Substitutions in a minibinder against heat shock protein 15

Target, heat shock protein 15 from Gammaproteobacteria: MSDMQGVRLDRWLWAARFFKTRRLAVEAINGGKVEVNGGRAKASKEVRIGFEVTVRKGPYEYQVVVTGLSERRGSAQQAAELYQEKPESIARREQLRAQLAVVPKPIMPEGRPDKKDRRRLASLKRGKF

Starting binder: SLLLRWRMFKAMLKMYRELERKGSKKQVREAEKLINEFARARGNLKKQEKLLKRMVKLAAEAQ

The predicted pose of the binder on its target:
């Protein structure tokens, strides 16, 4: 019985729902669309918690940190629990999605830093950890 | 906010990596569970803060 300490990259990408099949994941890896810890990797590379994975899929790029391991492909909610996406990655994807949607400009304030969050973060840094 | 939760996650991850280096196998497995629970608790800041506190305690016990 194997120990679940690492999962093949191709299987993890499929379990995390970046690709619909393992074959597609392998093709993306071989095509240079996937990086692990800043470099190319083979489909057989074992992924562990804390690894950084970059996935280019269509027009989007996902930069994530592995937070869970699974050899099974569950629901979308379960798949999202396998990684934590970096804030800058989320921001770039949201900006690109809005650009590609070709919609009228919404009437709303945006892009301003939330003063409340800055204060909360400063309080946490000053010794709450 | 997204930035606050990200910085908490980075703290979790830093302590996990320290435990990988100097913790027992049992402590490392517990830390892995805490990281997974933290990721599953997105949208619940109070729960994420509790999980971070548990990770701090776990890391302190490994000293």
């Amino acid at each position: 019985m194997s120990d679940m300490q690492g999962v093949r990259l191709d299987r993890w990408l499929w379990a995390a729902r970046f690709f619909k099949t393992r074959r597609l994941a392998v093709e993306a890896i071989n095509g240079g669309k996937v990086e692990v810890n800043g470099g190319r990797a083979k489909a057989s590379k074992e992924v562990r918690i804390g690894f950084e994975v970059t996935v280019r899929k269509g027009p989007y790029e996902y930069q994530v940190v592995v937070t869970g391991l699974s050899e099974r492909r569950g629901s979308a909610q379960q798949a999202a629990e396998l990684y934590q996406e970096k804030p800058e990655s989320i921001a770039r994807r949201e900006q690109l999605r809005a650009q590609l949607a070709v919609v009228p400009k919404p009437i709303m304030p945006e892009g301003r830093p939330d003063k409340k969050d800055r204060r909360r973060l400063a309080s946490l840094k000053r010794g709450k950890f | 906010s997204l930035l606050l939760r990200w910085r908490m996650f980075k703290a979790m991850l830093k302590m996990y990596r320290e435990l990988e280096r100097k913790g027992s196998k049992k402590q490392v497995r517990e830390a892995e569970k805490l990281i997974n629970e933290f990721a599953r608790a997105r949208g619940n800041l109070k729960k994420q803060e509790k999980l971070l506190k548990r990770m701090v305690k776990l890391a302190a016990e490994a000293q």

All structures and binding effects described here were predicted by computation, and none was measured.

1. Changing binder Ser1 to Lys, Leu4 to Asp and Tyr16 to Trp gave a large predicted loss against the starting template. Ser1 had hydrogen-bonded to target Asp117, while in helix 1 Leu4 had rested against target Arg120 and Leu124, and Tyr16 against target Ile49. The variant could not be placed reliably, leaving the cause unresolved.

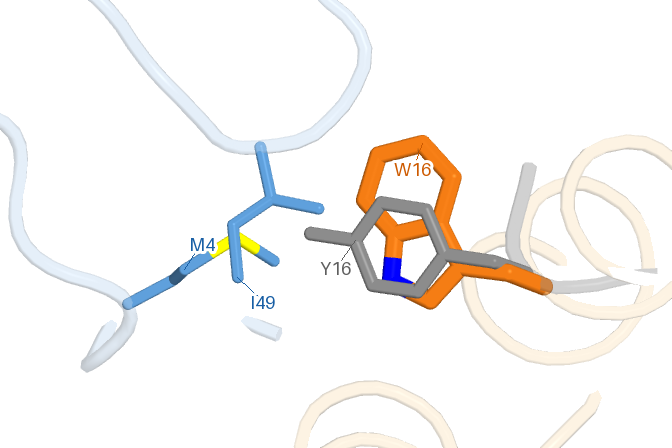
Binder Tyr16 to Trp near target Met4 and Ile49, with the old side chain gray, the new one orange and target residues blue. These views use one predicted model apiece and draw its polar contacts as dashes; the text follows the consensus of the predictions, so the two can differ.

2. Leu4 to Val, Glu20 to Asp and Leu45 to Glu were together predicted to be harmless but no help, and were not kept. The binder shifted, both former leucine sites lost target Arg120, and position 20 lost a marginal contact with target Arg48. These contacts probably contributed little.

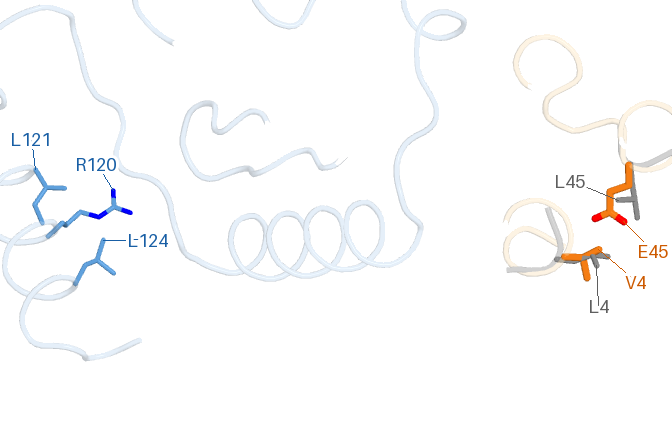
Leu4 to Val and Leu45 to Glu, with target Arg120, Leu121 and Leu124.

3. With Ser1 to Asp and Ala39 to Glu, the variant scored far below the template and had no dependable binding mode. Ala39, in helix 2, had sat against target Thr67, and Ser1 had bonded to target Asp117. Crowding at position 39, or repulsion from target Glu81 or Asp117, may have been responsible.

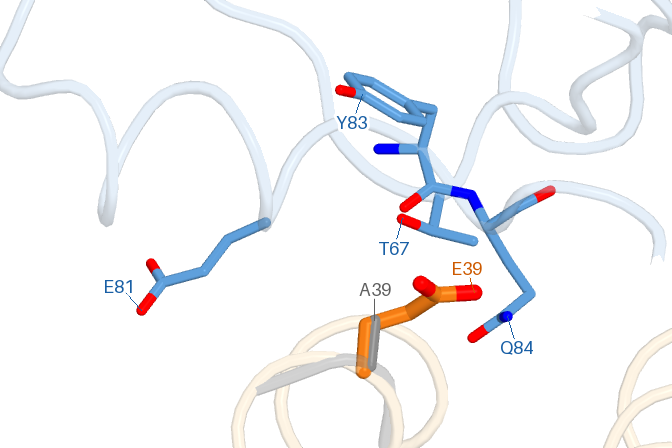
Ala39 to Glu overlaid on the template's pose, with target Thr67 and Glu81.

4. Phe9 to Tyr with Tyr16 to Phe ranked far worse, and the modelled complex was uncertain. In helix 1, Phe9 had lain against target Val65, Thr67 and Gln84, where an added hydroxyl might be costly to bury. That effect could not be separated from removing the Tyr16 hydroxyl near target Ile49.

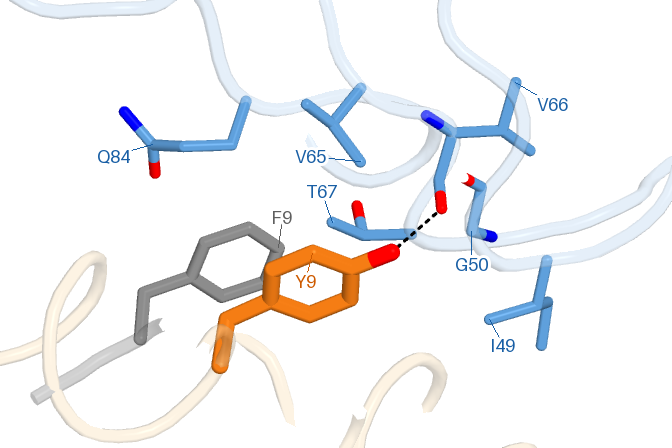
Phe9 to Tyr, with target Val65, Thr67 and Gln84.

5. Ala39 to Gly and Arg42 to Lys produced a predicted gain and were carried forward. In the loop after helix 2, Lys42 preserved arginine's hydrogen bonds to the backbone of target Ala80 and Tyr83, whereas Gly39 only grazed target Thr67 and Glu81. The binder moved, separating its Glu32 from target Ile49 and its Leu45 from target Arg120. The smaller residues may have let it settle more comfortably.

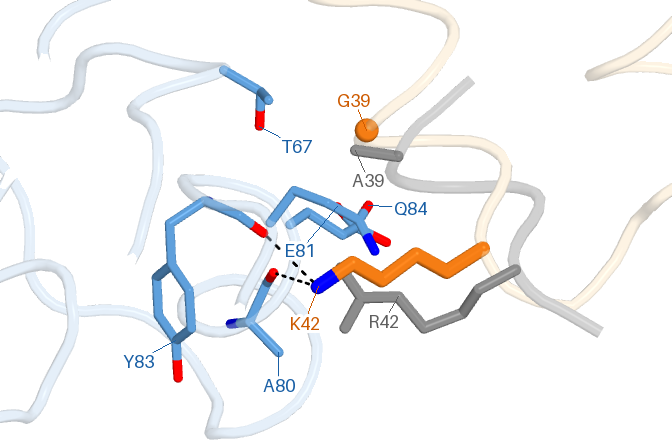
Arg42 to Lys and Ala39 to Gly, with target Thr67, Ala80 and Tyr83.

6. Combining Phe9 to Tyr, Leu13 to Met, Arg17 to Lys and Lys42 to Asp was predicted to be very harmful, and no reliable complex emerged. Phe9 and Leu13 had both touched target Val65, and Arg17 had engaged target Glu52 and the Gly50 backbone. An aspartate side chain cannot donate hydrogen bonds as Lys42 did, one plausible cause among several.

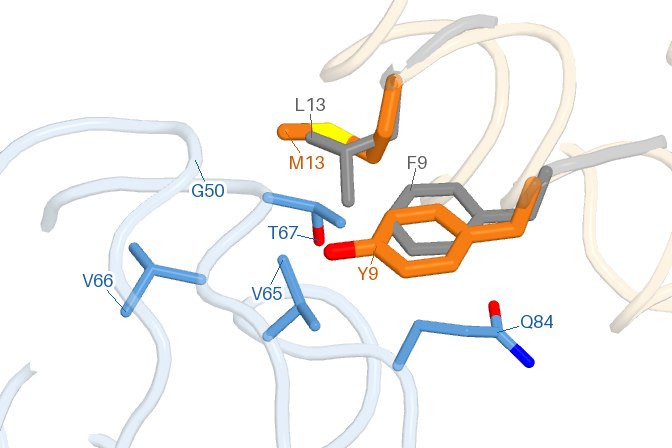
Phe9 to Tyr and Leu13 to Met overlaid on the template's pose, with target Val65, Thr67 and Gln84.

7. The variant carrying Glu20 to Gln, Lys26 to Glu, Arg40 to Lys and Arg54 to Lys scored above the template and replaced it. Of these positions, only 40, in helix 2, contacted the target steadily, and its salt bridge with target Glu81 became simple packing. The binder shifted, returning its Glu32 to target Ile49. These contacts did not clearly explain the gain.

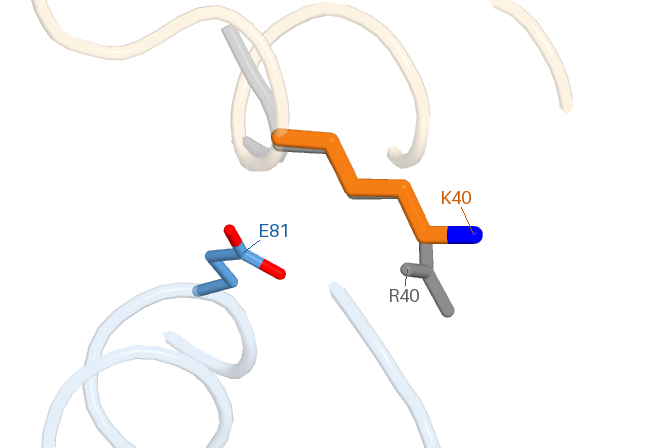
Arg40 to Lys, with target Glu81.

8. Lys10 to Glu, Lys22 to Gln and Lys53 to Glu together ranked better and were adopted. None of these helical positions held a stable target contact before or after. Elsewhere, binder Phe38 met target Gln84 and binder Glu32 left target Ile49. Reducing the binder's considerable positive charge may have helped against a target rich in basic residues.

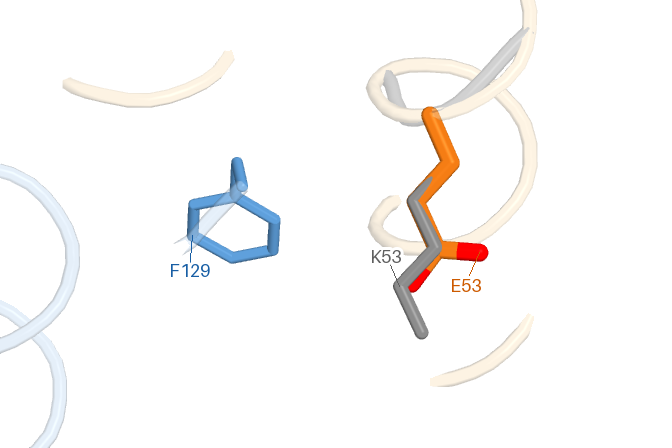
Lys53 to Glu, with target Phe129 and the earlier binder overlaid on the new pose.

9. Changing Tyr16 to Arg and Leu52 to Met brought a large predicted loss. Arg16 bonded to the backbone of target Ile49 but gave up the ring's packing and put positive charge near target Arg48. Binder Arg17 also lost its bond to target Gly50. These disruptions probably outweighed the new packing of Met52, in helix 3, against target Leu124 and Lys125.

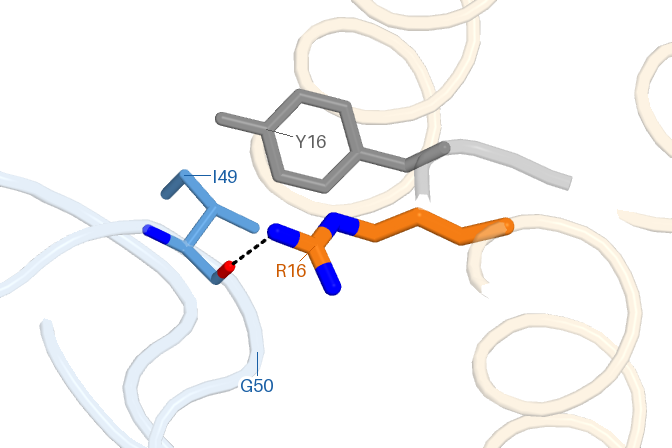
Tyr16 to Arg, with target Ile49 and Gly50.

10. Arg5 to Gln, Ala11 to Lys and Glu32 to Gln were jointly predicted to be helpful and entered the template. As the binder repositioned, its Gln5 gained packing against target Gln84, which may have contributed. Lys11 made no lasting contact, and Gln32 only brushed target Gln5 and Ile49. No single substitution could be credited.

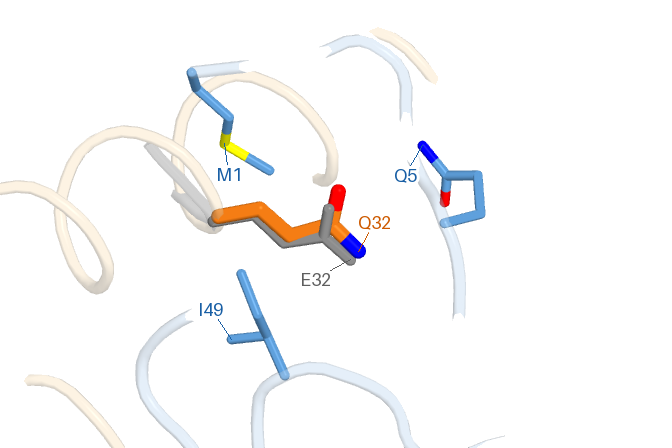
Glu32 to Gln, with target Met1, Gln5 and Ile49.

11. With Leu2 to Phe, Leu13 to Val and Gln32 to Met, the design ranked far worse. Phe2 added contact with target Pro87 and Met32 with target Gln5, but the shorter Val13 no longer reached target Val65, and binder Gln5 left target Gln84. New peripheral contacts apparently did not compensate, and valine is also less suited to a helix than leucine.

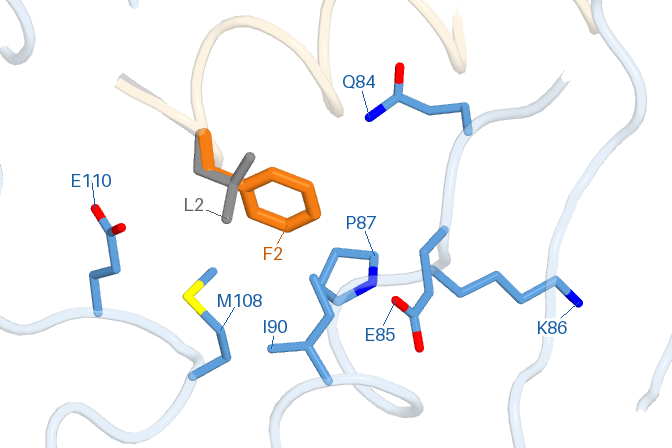
Leu2 to Phe, with target Pro87 and Ile90 and the earlier binder overlaid on the new pose.

12. Phe9 to Tyr, Arg17 to Glu and Phe38 to Glu scored far below the template, with no trustworthy placement. Arg17 had formed a salt bridge with target Glu52, so reversing its charge probably introduced repulsion. Phe38 had only skimmed target Gln84, though replacing it may have disturbed the binder's own packing.

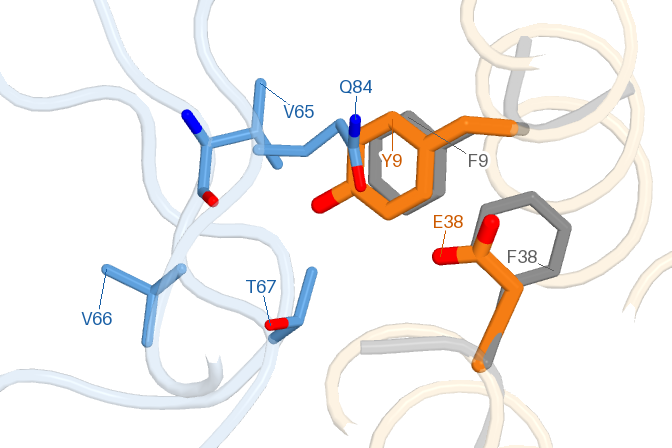
Phe9 to Tyr and Phe38 to Glu overlaid on the template's pose, with target Val65, Thr67 and Gln84.

13. Tyr16 to Arg, Gln32 to Ile and Lys42 to Gln gave a large predicted loss. Ile32 reached target Ile49, and Gln42, although uncharged, kept the backbone bonds to target Ala80 and Tyr83. However, Arg16 lost tyrosine's packing and hydrogen bond with target Ile49, and binder Arg17 released target Gly50 and Glu52. As in variant 9, this suggested that Tyr16 helped position its neighbor.

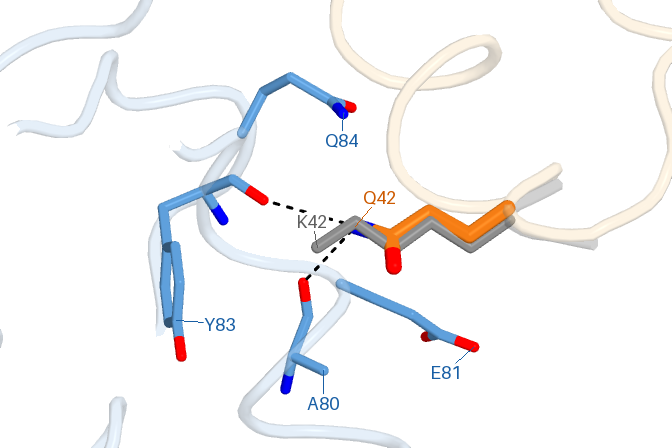
Lys42 to Gln, with target Ala80 and Tyr83.

14. The pair Lys33 to Trp and Lys42 to Phe was predicted to be strongly harmful. Position 33 made no stable target contact in either form. Phe42 leaned on target Gln84, but its ring could not hydrogen-bond to the backbone of target Ala80 and Tyr83, the likeliest source of the loss.

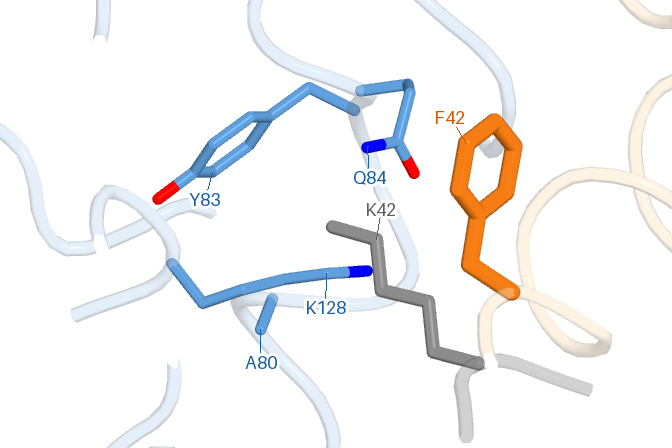
Lys42 to Phe, with target Ala80, Tyr83 and Gln84.

15. A variant with Phe9 to Tyr, Arg17 to Lys and Gln32 to Leu ranked far worse and could not be positioned with confidence. Lysine may bridge target Gly50 and Glu52 less well than arginine's broader charged group. Every Tyr9 variant had lost its defined binding mode, suggesting that the surface around target Val65 disfavored the hydroxyl, although this substitution was never tested alone.

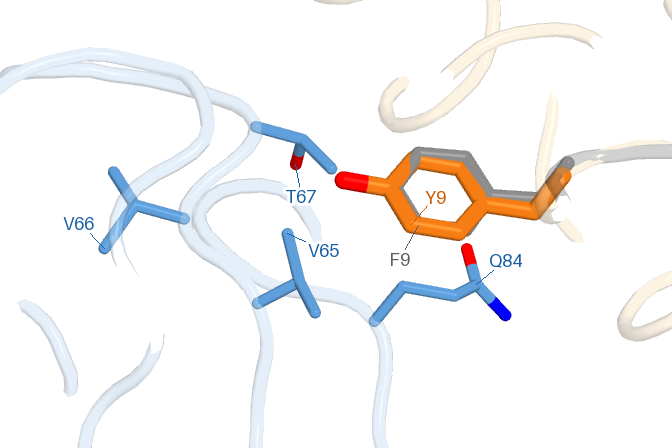
Phe9 to Tyr overlaid on the template's pose, with target Val65, Thr67 and Gln84.

16. Changing Trp6 to His and Asn36 to Thr left the design scoring far below the template. Trp6, in helix 1, had spanned target Gln84 through Pro87, whereas His6 only bonded to Gln84 and touched Pro87. Because Thr36 kept asparagine's bond to the backbone of target Thr67, losing the broad indole ring seemed the likelier cause.

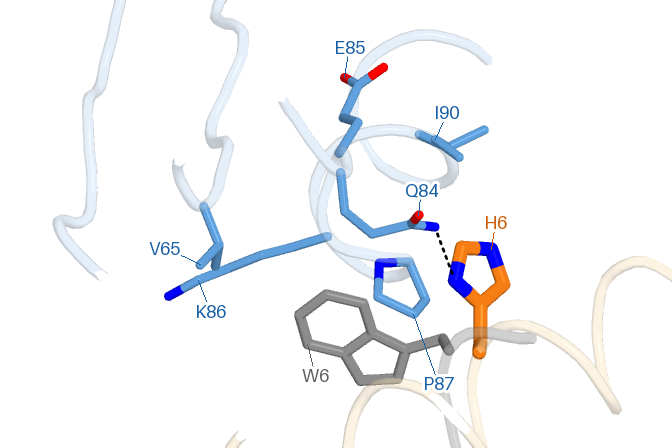
Trp6 to His, with target Gln84, Glu85, Lys86 and Pro87.

17. Binder Gln5 to Leu, Ile35 to Val and Gly39 to Ser resulted in a predicted loss. Ser39 added hydrogen bonds to target Thr67 and the Glu81 backbone, and Val35 still touched target Ile49 and Thr67. However, Leu5 scarcely reached target Gln84, and binder Trp6 lost target Glu85. The new bonds may not have repaid the reduced packing.

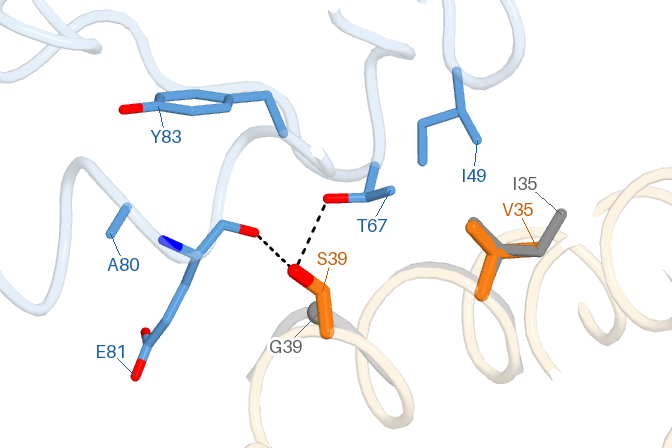
Gly39 to Ser and Ile35 to Val, with target Ile49, Thr67 and Glu81.

The best design was variant 10, which also carried the substitutions of variants 5, 7 and 8. It ranked far better than the starting binder, and its interface was predicted with confidence.

Final binder: SLLLQWRMFEKMLKMYRELQRQGSKEQVREAQKLINEFGKAKGNLKKQEKLLEKMVKLAAEAQ

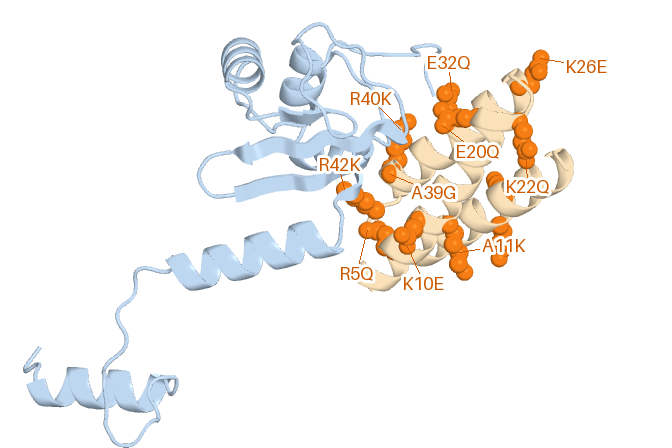
The final complex, with the target pale blue, the binder pale orange and side chains that differ from the start as orange spheres.

The predictions favored a binder whose first helix carried a broad aromatic, Trp6, over target Gln84 through Pro87, and the nonpolar Phe9 and Leu13 against target Val65. Further along, they favored Tyr16 for both packing and hydrogen bonding at target Ile49, and a positively charged donor, Arg17, for target Gly50 and Glu52. In helix 2, hydrophobic Ile35 covered target Ile49 and Thr67, polar Asn36 bonded to the target Thr67 backbone, and Lys40 lay against target Glu81. The preferred designs paired a minimal residue, Gly39, with a loop donor, Lys42, for the backbone of target Ala80 and Tyr83, and carried less positive charge away from the interface.

The predictions disfavored variants with smaller residues at binder positions 6 or 13, tyrosine at 9, replacements for Tyr16, acidic residues at 17, 39 or 42, or phenylalanine at 42. Since substitutions were always made in combination, each of these preferences remained an inference.